Antibody variants against an anaerobic ribonucleotide reductase activator

The starting design is an antibody Fv that rests on its target mainly through CDR-H2, CDR-L1 and CDR-L3. The target is the anaerobic ribonucleoside-triphosphate reductase-activating protein from Bacillota. Every structure and change in binding described here is computed, not measured.

Target sequence: MKYAQIRHYDISNGLGIRTSVFFTGCTHNCYNCFNKEYQDFSYGKEFTQKEIDLIIKYIKEDEVSGLTLLGGEPLQQNVDEMCNFLSQVRKASDDVNKKIWIYSGYTYEEILEDSEKTKIISYCDILVDGRYVEILKNLRLKFRGSTNQRIIDIQQSLKMGKIIDISDYI

Starting design: VH: EVQLVQSGAEVKKPGASVKVSCKASGYTLTDYVTHWVRQAPGQGLEWIGGIDPQQNLQFYRRKFQGRVTMTADTSTSTVYMELSSLRSEDTAVYYCARSTGFDLYLDYWGQGTLVTVSS VL: DVQVTQSPSSLSASVGDRVTITCRSSESLYPLDDKNELSWYLHKPGKAPQLLIYEASNLASGVPDRFSGSGSGTDFTLTISSLQPEDFATYYCQQGLDAFLTFGQGTKVEIK

Predicted starting complex, target first:
Amino acid sequence: MKYAQIRHYDISNGLGIRTSVFFTGCTHNCYNCFNKEYQDFSYGKEFTQKEIDLIIKYIKEDEVSGLTLLGGEPLQQNVDEMCNFLSQVRKASDDVNKKIWIYSGYTYEEILEDSEKTKIISYCDILVDGRYVEILKNLRLKFRGSTNQRIIDIQQSLKMGKIIDISDYI
Amino acid sequence: EVQLVQSGAEVKKPGASVKVSCKASGYTLTDYVTHWVRQAPGQGLEWIGGIDPQQNLQFYRRKFQGRVTMTADTSTSTVYMELSSLRSEDTAVYYCARSTGFDLYLDYWGQGTLVTVSS
Amino acid sequence: DVQVTQSPSSLSASVGDRVTITCRSSESLYPLDDKNELSWYLHKPGKAPQLLIYEASNLASGVPDRFSGSGSGTDFTLTISSLQPEDFATYYCQQGLDAFLTFGQGTKVEIK
Repeated sequence: MKYAQIRHYDISNGLGIRTSVFFTGCTHNCYNCFNKEYQDFSYGKEFTQKEIDLIIKYIKEDEVSGLTLLGGEPLQQNVDEMCNFLSQVRKASDDVNKKIWIYSGYTYEEILEDSEKTKIISYCDILVDGRYVEILKNLRLKFRGSTNQRIIDIQQSLKMGKIIDISDYI
Repeated sequence: EVQLVQSGAEVKKPGASVKVSCKASGYTLTDYVTHWVRQAPGQGLEWIGGIDPQQNLQFYRRKFQGRVTMTADTSTSTVYMELSSLRSEDTAVYYCARSTGFDLYLDYWGQGTLVTVSS
Repeated sequence: DVQVTQSPSSLSASVGDRVTITCRSSESLYPLDDKNELSWYLHKPGKAPQLLIYEASNLASGVPDRFSGSGSGTDFTLTISSLQPEDFATYYCQQGLDAFLTFGQGTKVEIK
């Protein structure tokens, strides 16, 4: 899988200061997509063990609250490569307060229909779901671009078998 | 009209602390990040840190970690920066400025506060 | 830390001259949402800094159109097409790639 950017200290893509990874490749084709160049699967650099080690180093800093996965579409990446990455992150960090956020153009309902996408989000704590919709844009929204998007507690949603939407509590 | 109005000049001795205020008007304080930038005599602009009042989140340049504290009082629309254990090298004009959390450029600045550290 | 380096450190110019200042970033400021995360400021002694250019090429509100910005990735340029008396100042670039902002060292534009 490839990535466009690793942002060491990101305050706009999840709660607190986060290390953010912007993967490349996306087939959602959203109008006025925030990351248009990141739609190309061939764009960017190879995501290797070097990047994994760097990200783990960053998220271990006291200043960093966790990891955010976004860019193009994280759930269109190779499932084995993504799960290898996320399992290493979880193994390296015992701190349950170091949350993993994932942004996806898929809805939670769509993700659950795909066992590979479900496997990926099972490593994560918070999902921001839904495609960006320009006509529903609201600049006052925390951590999402349009009102159709939701902020979902993944682990509680999987445990309870229903969507635990936390958008209003964040 | 967006404005950031800072407290007046301060003279301090080495080892003391200083607390500079930045009162915002013309916008909602919690919609923006407030940054602090200083300029020592003959030097360039140096970013110190910022505060996101919406999250109650502070983030500081490592050089200042442990000596700087930023707070916000949303009821008075005011951000504070406190710098402790002052040295002569901390003599500077201190500016507050704002950005959003996702567009990190500083569109409005306070007038500056001169802090002089001398024995 | 993302470093930004300006060139030149100072220059002398006359009113009416075309002035070009460059800023180079140690990391690509390539856009998260099609925006290069670089801004330019004008600073005069005794005044607050003033935003001139944001997102590499966008003119800030109230800034005269003799100012322009260009560049992408790691290399950026501020241009003043016809220098005016009020433009003698120190100019700074600033990266906003992440929350830990960095300013260039400054470029002083002096009267010849």

Antibody residues carry H: or L: for the heavy or light chain, target residues have no prefix, and numbering is sequential along each chain. H:L57, H:F59, L:A99 and L:F100 cover a hydrophobic patch formed by Y9, I11 and I17. CDR-L1 lies against R7, F22, F34, E37 and Y38, while H:R62 forms a salt bridge with E63. Each mutant is made from, and compared with, the best design so far, called the template.

L:D34→E/L:F100→I is a far poorer predicted binder. In the template, L:D34 sits near the like-charged E37, and L:F100 lies against Y9 and I17. Glutamate keeps the repulsion and isoleucine gives up the ring, so either could contribute, but the mutant has no reliable pose to inspect.

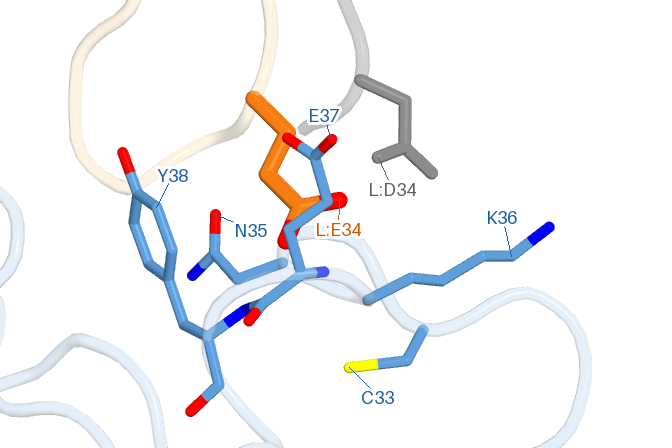
L:D34→E laid onto the template's pose near N35, E37 and Y38, with the old side chain gray, the new one orange and target residues blue. Here and below, any dashes link polar atoms that lie close in one sampled model; some don't hold up in repeat predictions, and the text doesn't count them.

H:D31→E/L:D98→F is expected to hurt badly. H:D31 only grazes R140, whereas L:D98 rests on Y9. A bulky ring may not fit there, although the model cannot place this mutant with confidence.

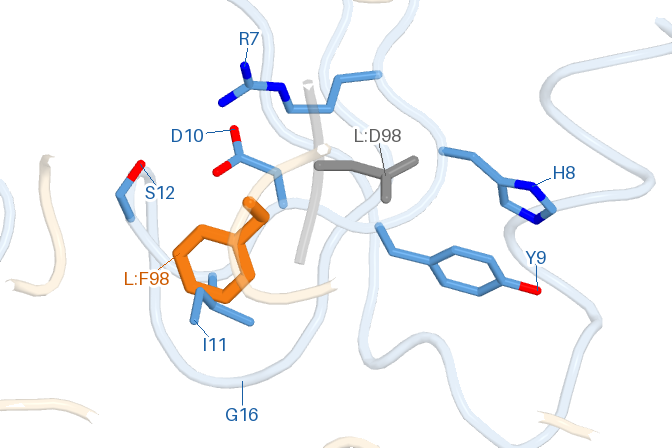
L:D98→F laid onto the template's pose near R7, H8 and Y9.

For H:L57→H/L:F100→V, the predicted effect is strongly negative. Both original residues touch I17, and the leucine also meets I11 and G16. The new pose is uncertain, but a polar ring and a small valine plausibly cover this patch less well.

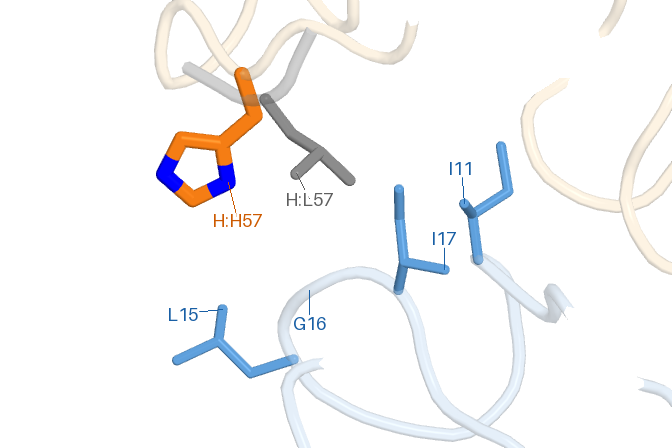
H:L57→H laid onto the template's pose beside I11, G16 and I17.

L:L97→F/L:A99→F is much less likely to bind, by the model. The original residues make backbone hydrogen bonds to R7 and Y9, respectively, and the alanine tucks against I11. Two large rings might prevent this close approach, though no dependable pose confirms it.

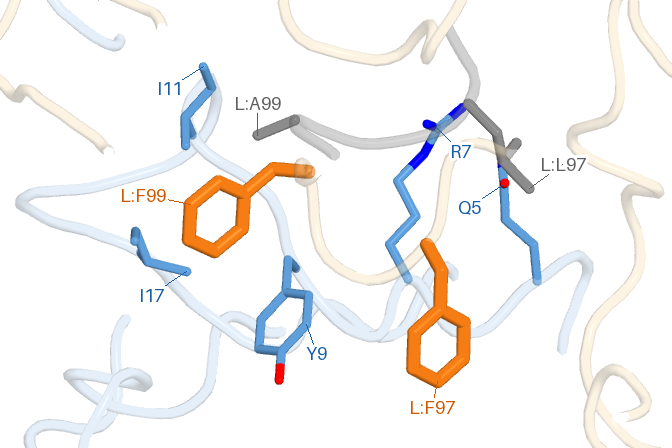
L:L97→F/L:A99→F with R7, Y9 and I11.

H:D31→N/H:L57→M has a large negative predicted effect. It removes a charge near R140 and replaces the branched leucine on I11 and I17 with a more flexible chain. Without a trustworthy pose, the cause stays open.

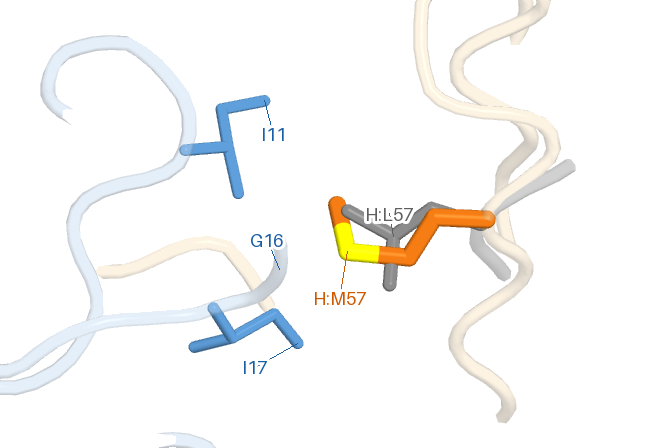
H:L57→M beside I11, G16 and I17.

L:Y30→L/L:D33→T is expected to hurt. The tyrosine lies against E37 and hydrogen-bonds to it, while L:D33 touches F34. Leucine has no hydroxyl to offer, which may matter, but the new contacts are uncertain.

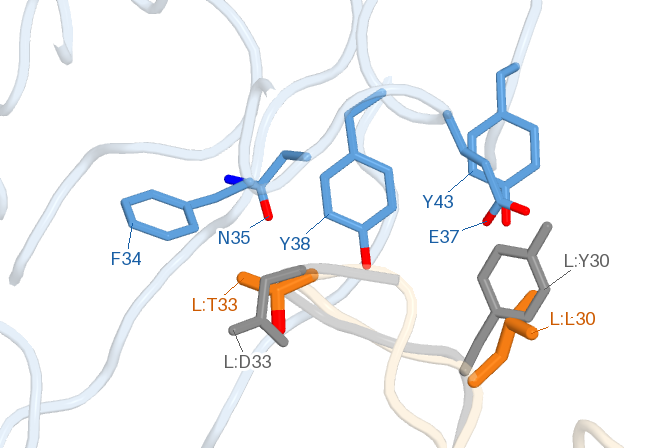
L:Y30→L/L:D33→T near F34, E37 and Y38.

H:Q55→L/L:D34→G makes a much poorer predicted binder. The glutamine touches L15 and F143 and hydrogen-bonds to the G16 backbone, which a leucine side chain cannot do. Glycine removes a charge near E37 but may loosen the loop. The model settles on no clear pose.

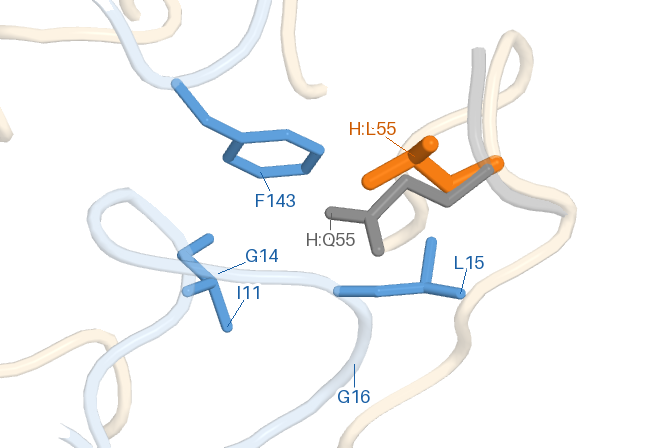
H:Q55→L laid onto the template's pose near L15, G16 and F143.

With H:L57→E/L:E37→W, modelled binding becomes far less likely. A charge replaces the leucine on the hydrophobic patch, and a large ring replaces a residue that only brushes R7. Burying glutamate is probably costly, though the mutant's placement is unreliable.

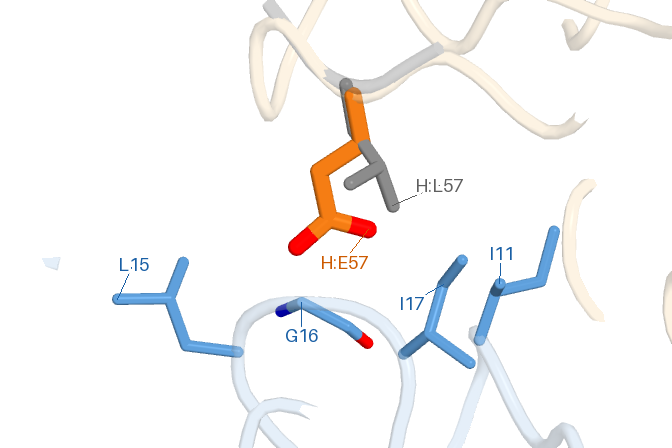
H:L57→E laid onto the template's pose beside I11, G16 and I17.

H:G101→A/H:F102→K is expected to help, and becomes the template. In CDR-H3, glycine hardly reaches I11, whereas alanine settles against it. The lysine, like the phenylalanine before it, makes only glancing contact around S12. The added methyl is a plausible explanation, but the two mutations are not tested separately.

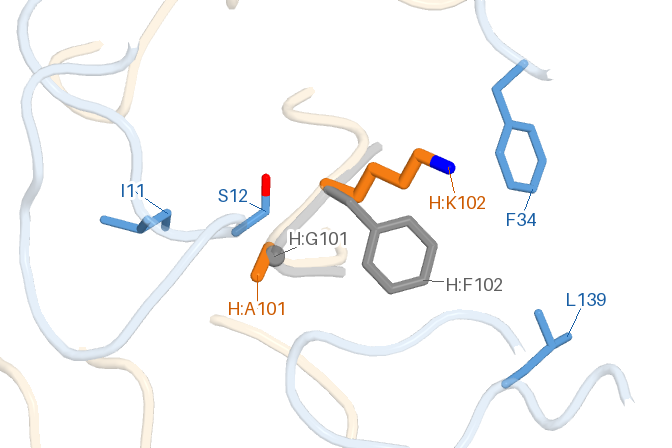
H:G101→A/H:F102→K near I11, S12 and F34.

The predicted effect of H:K102→T/L:D34→Y is negative. Threonine sits more closely on S12, and tyrosine replaces the repulsion near E37 with hydrogen bonds to the K36 and E37 backbone. These contacts look favorable and do not explain the result.

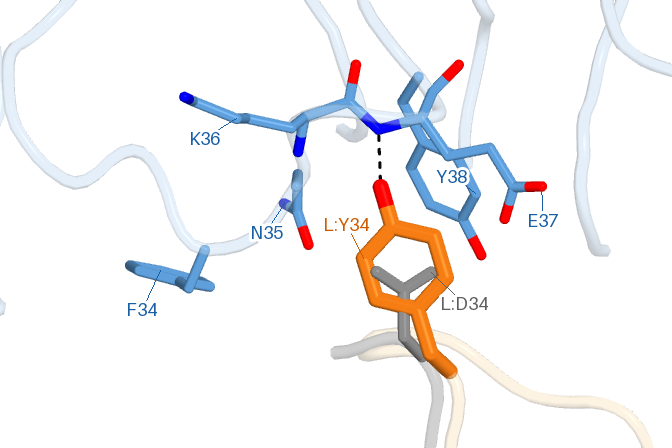
L:D34→Y beside K36, E37 and Y38.

L:L97→I/L:F100→T is a poorer predicted binder. Isoleucine keeps the backbone hydrogen bond to R7, but threonine reaches only Y9, where phenylalanine spans Y9 and I17. Elsewhere, H:Q55 loses contact with F143, and L:D34 with E37. Reduced coverage of the hydrophobic patch would fit all the smaller residues tried at L:100.

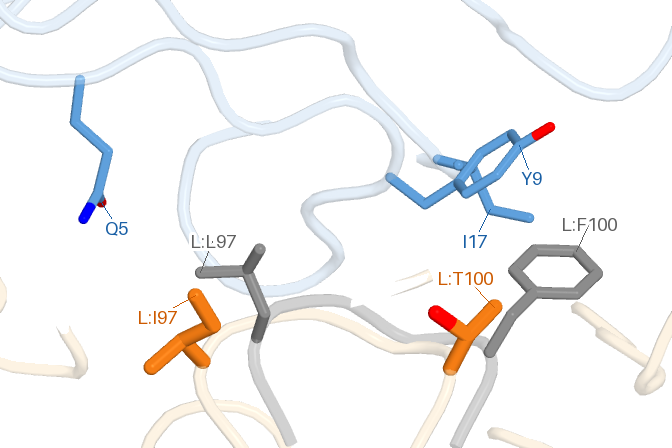
L:L97→I/L:F100→T with Q5, Y9 and I17.

H:A101→G/H:K102→Y is less likely to bind, by the model. Glycine gives up the close contact with I11, and tyrosine only skims R7 and S12. The pair resembles the starting glycine and phenylalanine, again suggesting a preference for alanine and lysine without separating their roles.

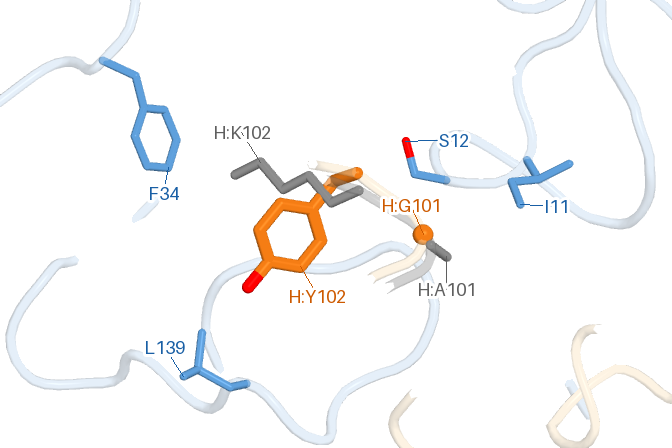
H:A101→G/H:K102→Y near I11, S12 and F34.

For L:P31→S/L:L32→F, the predicted effect is positive, and both mutations carry forward. The template's leucine contacts F22 and Y38. Phenylalanine keeps these, extends to F34 and G71, and adds a backbone hydrogen bond to N35. Serine loses proline's backbone bond to Y38 and touches the target only lightly. The larger ring probably suits this aromatic surface, though removing proline may also let the loop adjust.

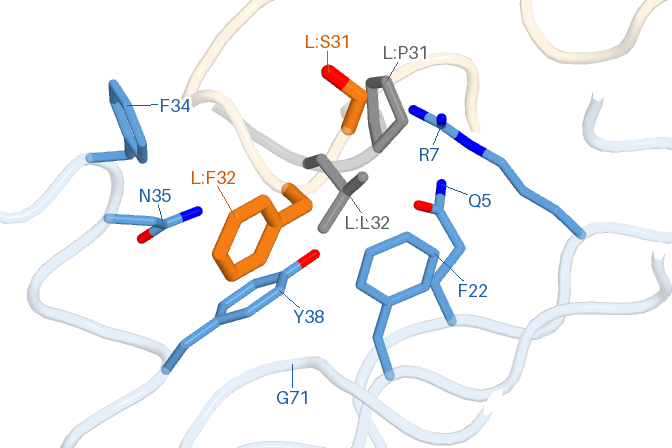
L:P31→S/L:L32→F among F22, F34, N35, Y38 and G71.

L:F32→T/L:L97→D is expected to hurt. Threonine still meets F22 and Y38 but loses F34, G71 and the backbone bonds to N35 and Y38. Aspartate gains a hydrogen bond to Q5 as L:Y30 loses its own. This is consistent with a preference for a large side chain at L:32.

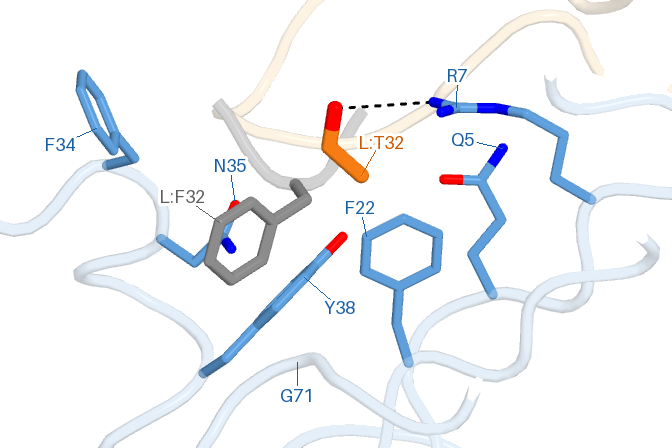
L:F32→T among F22, F34, Y38 and G71.

H:Q55→D/L:D33→E is a better predicted binder and takes over as template. Aspartate trades glutamine's contacts with I11, G16 and F143 for a salt bridge to K142. At L:33, a faint touch on F34 gives way to a salt bridge between the longer glutamate and R7. L:F32 also gains contact with A4. Together these appear to outweigh the loss of a salt bridge from H:D31 to R140 and of backbone bonds from L:Y30 to Q5 and L:F32 to Y38.

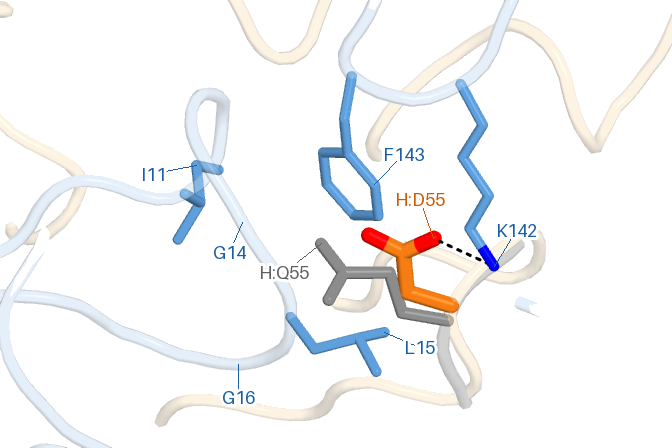
H:Q55→D near G16, K142 and F143.

H:L57→H/L:D34→E lowers the modelled likelihood of binding. Histidine keeps G16 and I17 but loses I11. Glutamate presses against N35, bringing its charge near E37, and the salt bridge from H:D55 to K142 disappears. Added polarity on the patch and less favorable charge pairing could both contribute.

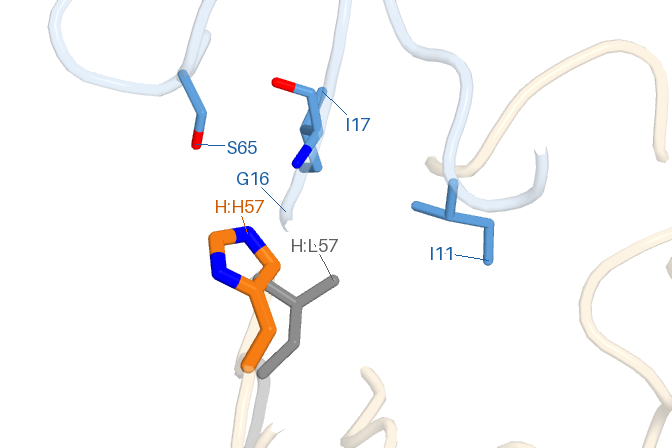
H:L57→H with I11, G16, I17 and S65.

H:L57→I/L:D34→L leaves predicted binding about the same, so the template stays. Isoleucine also loses I11, which suggests that this loss alone does not explain the histidine result. L:F100 slips off I17, while the new leucine meets Y38 and H:A101 gains a backbone hydrogen bond to S12. Gains and losses may simply cancel.

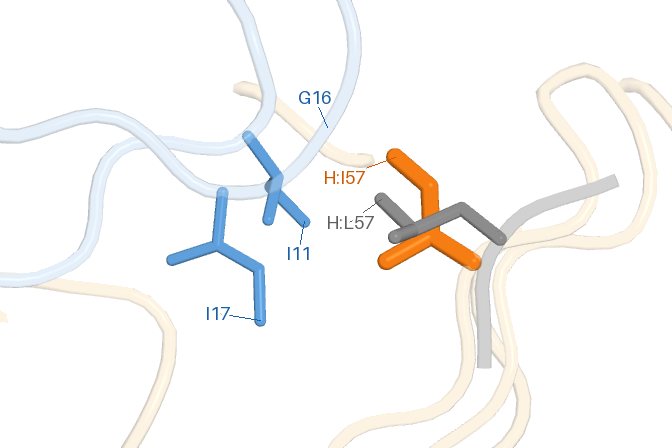
H:L57→I beside I11, G16 and I17.

The best design overall carries H:Q55→D/H:G101→A/H:F102→K and L:P31→S/L:L32→F/L:D33→E. It is a far better predicted binder than the start, and its interface is modelled with confidence.

Final design: VH: EVQLVQSGAEVKKPGASVKVSCKASGYTLTDYVTHWVRQAPGQGLEWIGGIDPQDNLQFYRRKFQGRVTMTADTSTSTVYMELSSLRSEDTAVYYCARSTAKDLYLDYWGQGTLVTVSS VL: DVQVTQSPSSLSASVGDRVTITCRSSESLYSFEDKNELSWYLHKPGKAPQLLIYEASNLASGVPDRFSGSGSGTDFTLTISSLQPEDFATYYCQQGLDAFLTFGQGTKVEIK

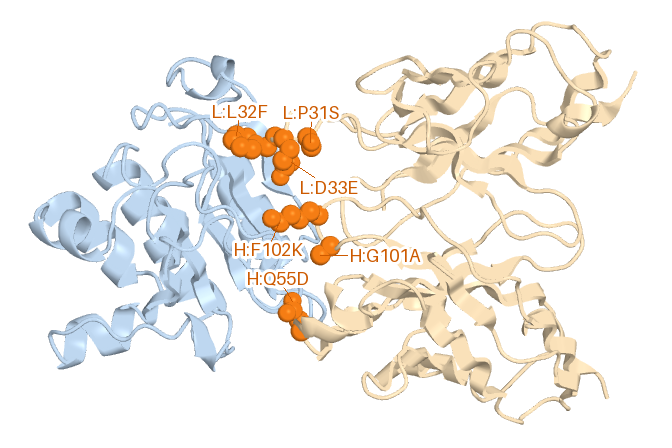
The final complex, with the target pale blue, the binder pale orange and side chains that differ from the start as orange spheres.

Against this target, the predictions favor hydrophobic cover for Y9, I11 and I17: a branched aliphatic residue at H:57, phenylalanines at H:59 and L:100, and compact alanines at H:101 and L:99, the latter pairing its backbone with that of Y9. They also favor an aromatic ring at L:32 against F22 and Y38. Around these patches they favor complementary charges, with H:D55 facing K142, L:E33 facing R7 and H:R62 facing E63.

Because the mutations come in pairs, each single-position preference is an inference. With that limit, the predictions argue against polar or charged residues or methionine at H:57, smaller side chains at L:32 and L:100, and bulky rings along L:97 to L:99, where the antibody backbone runs close to the target.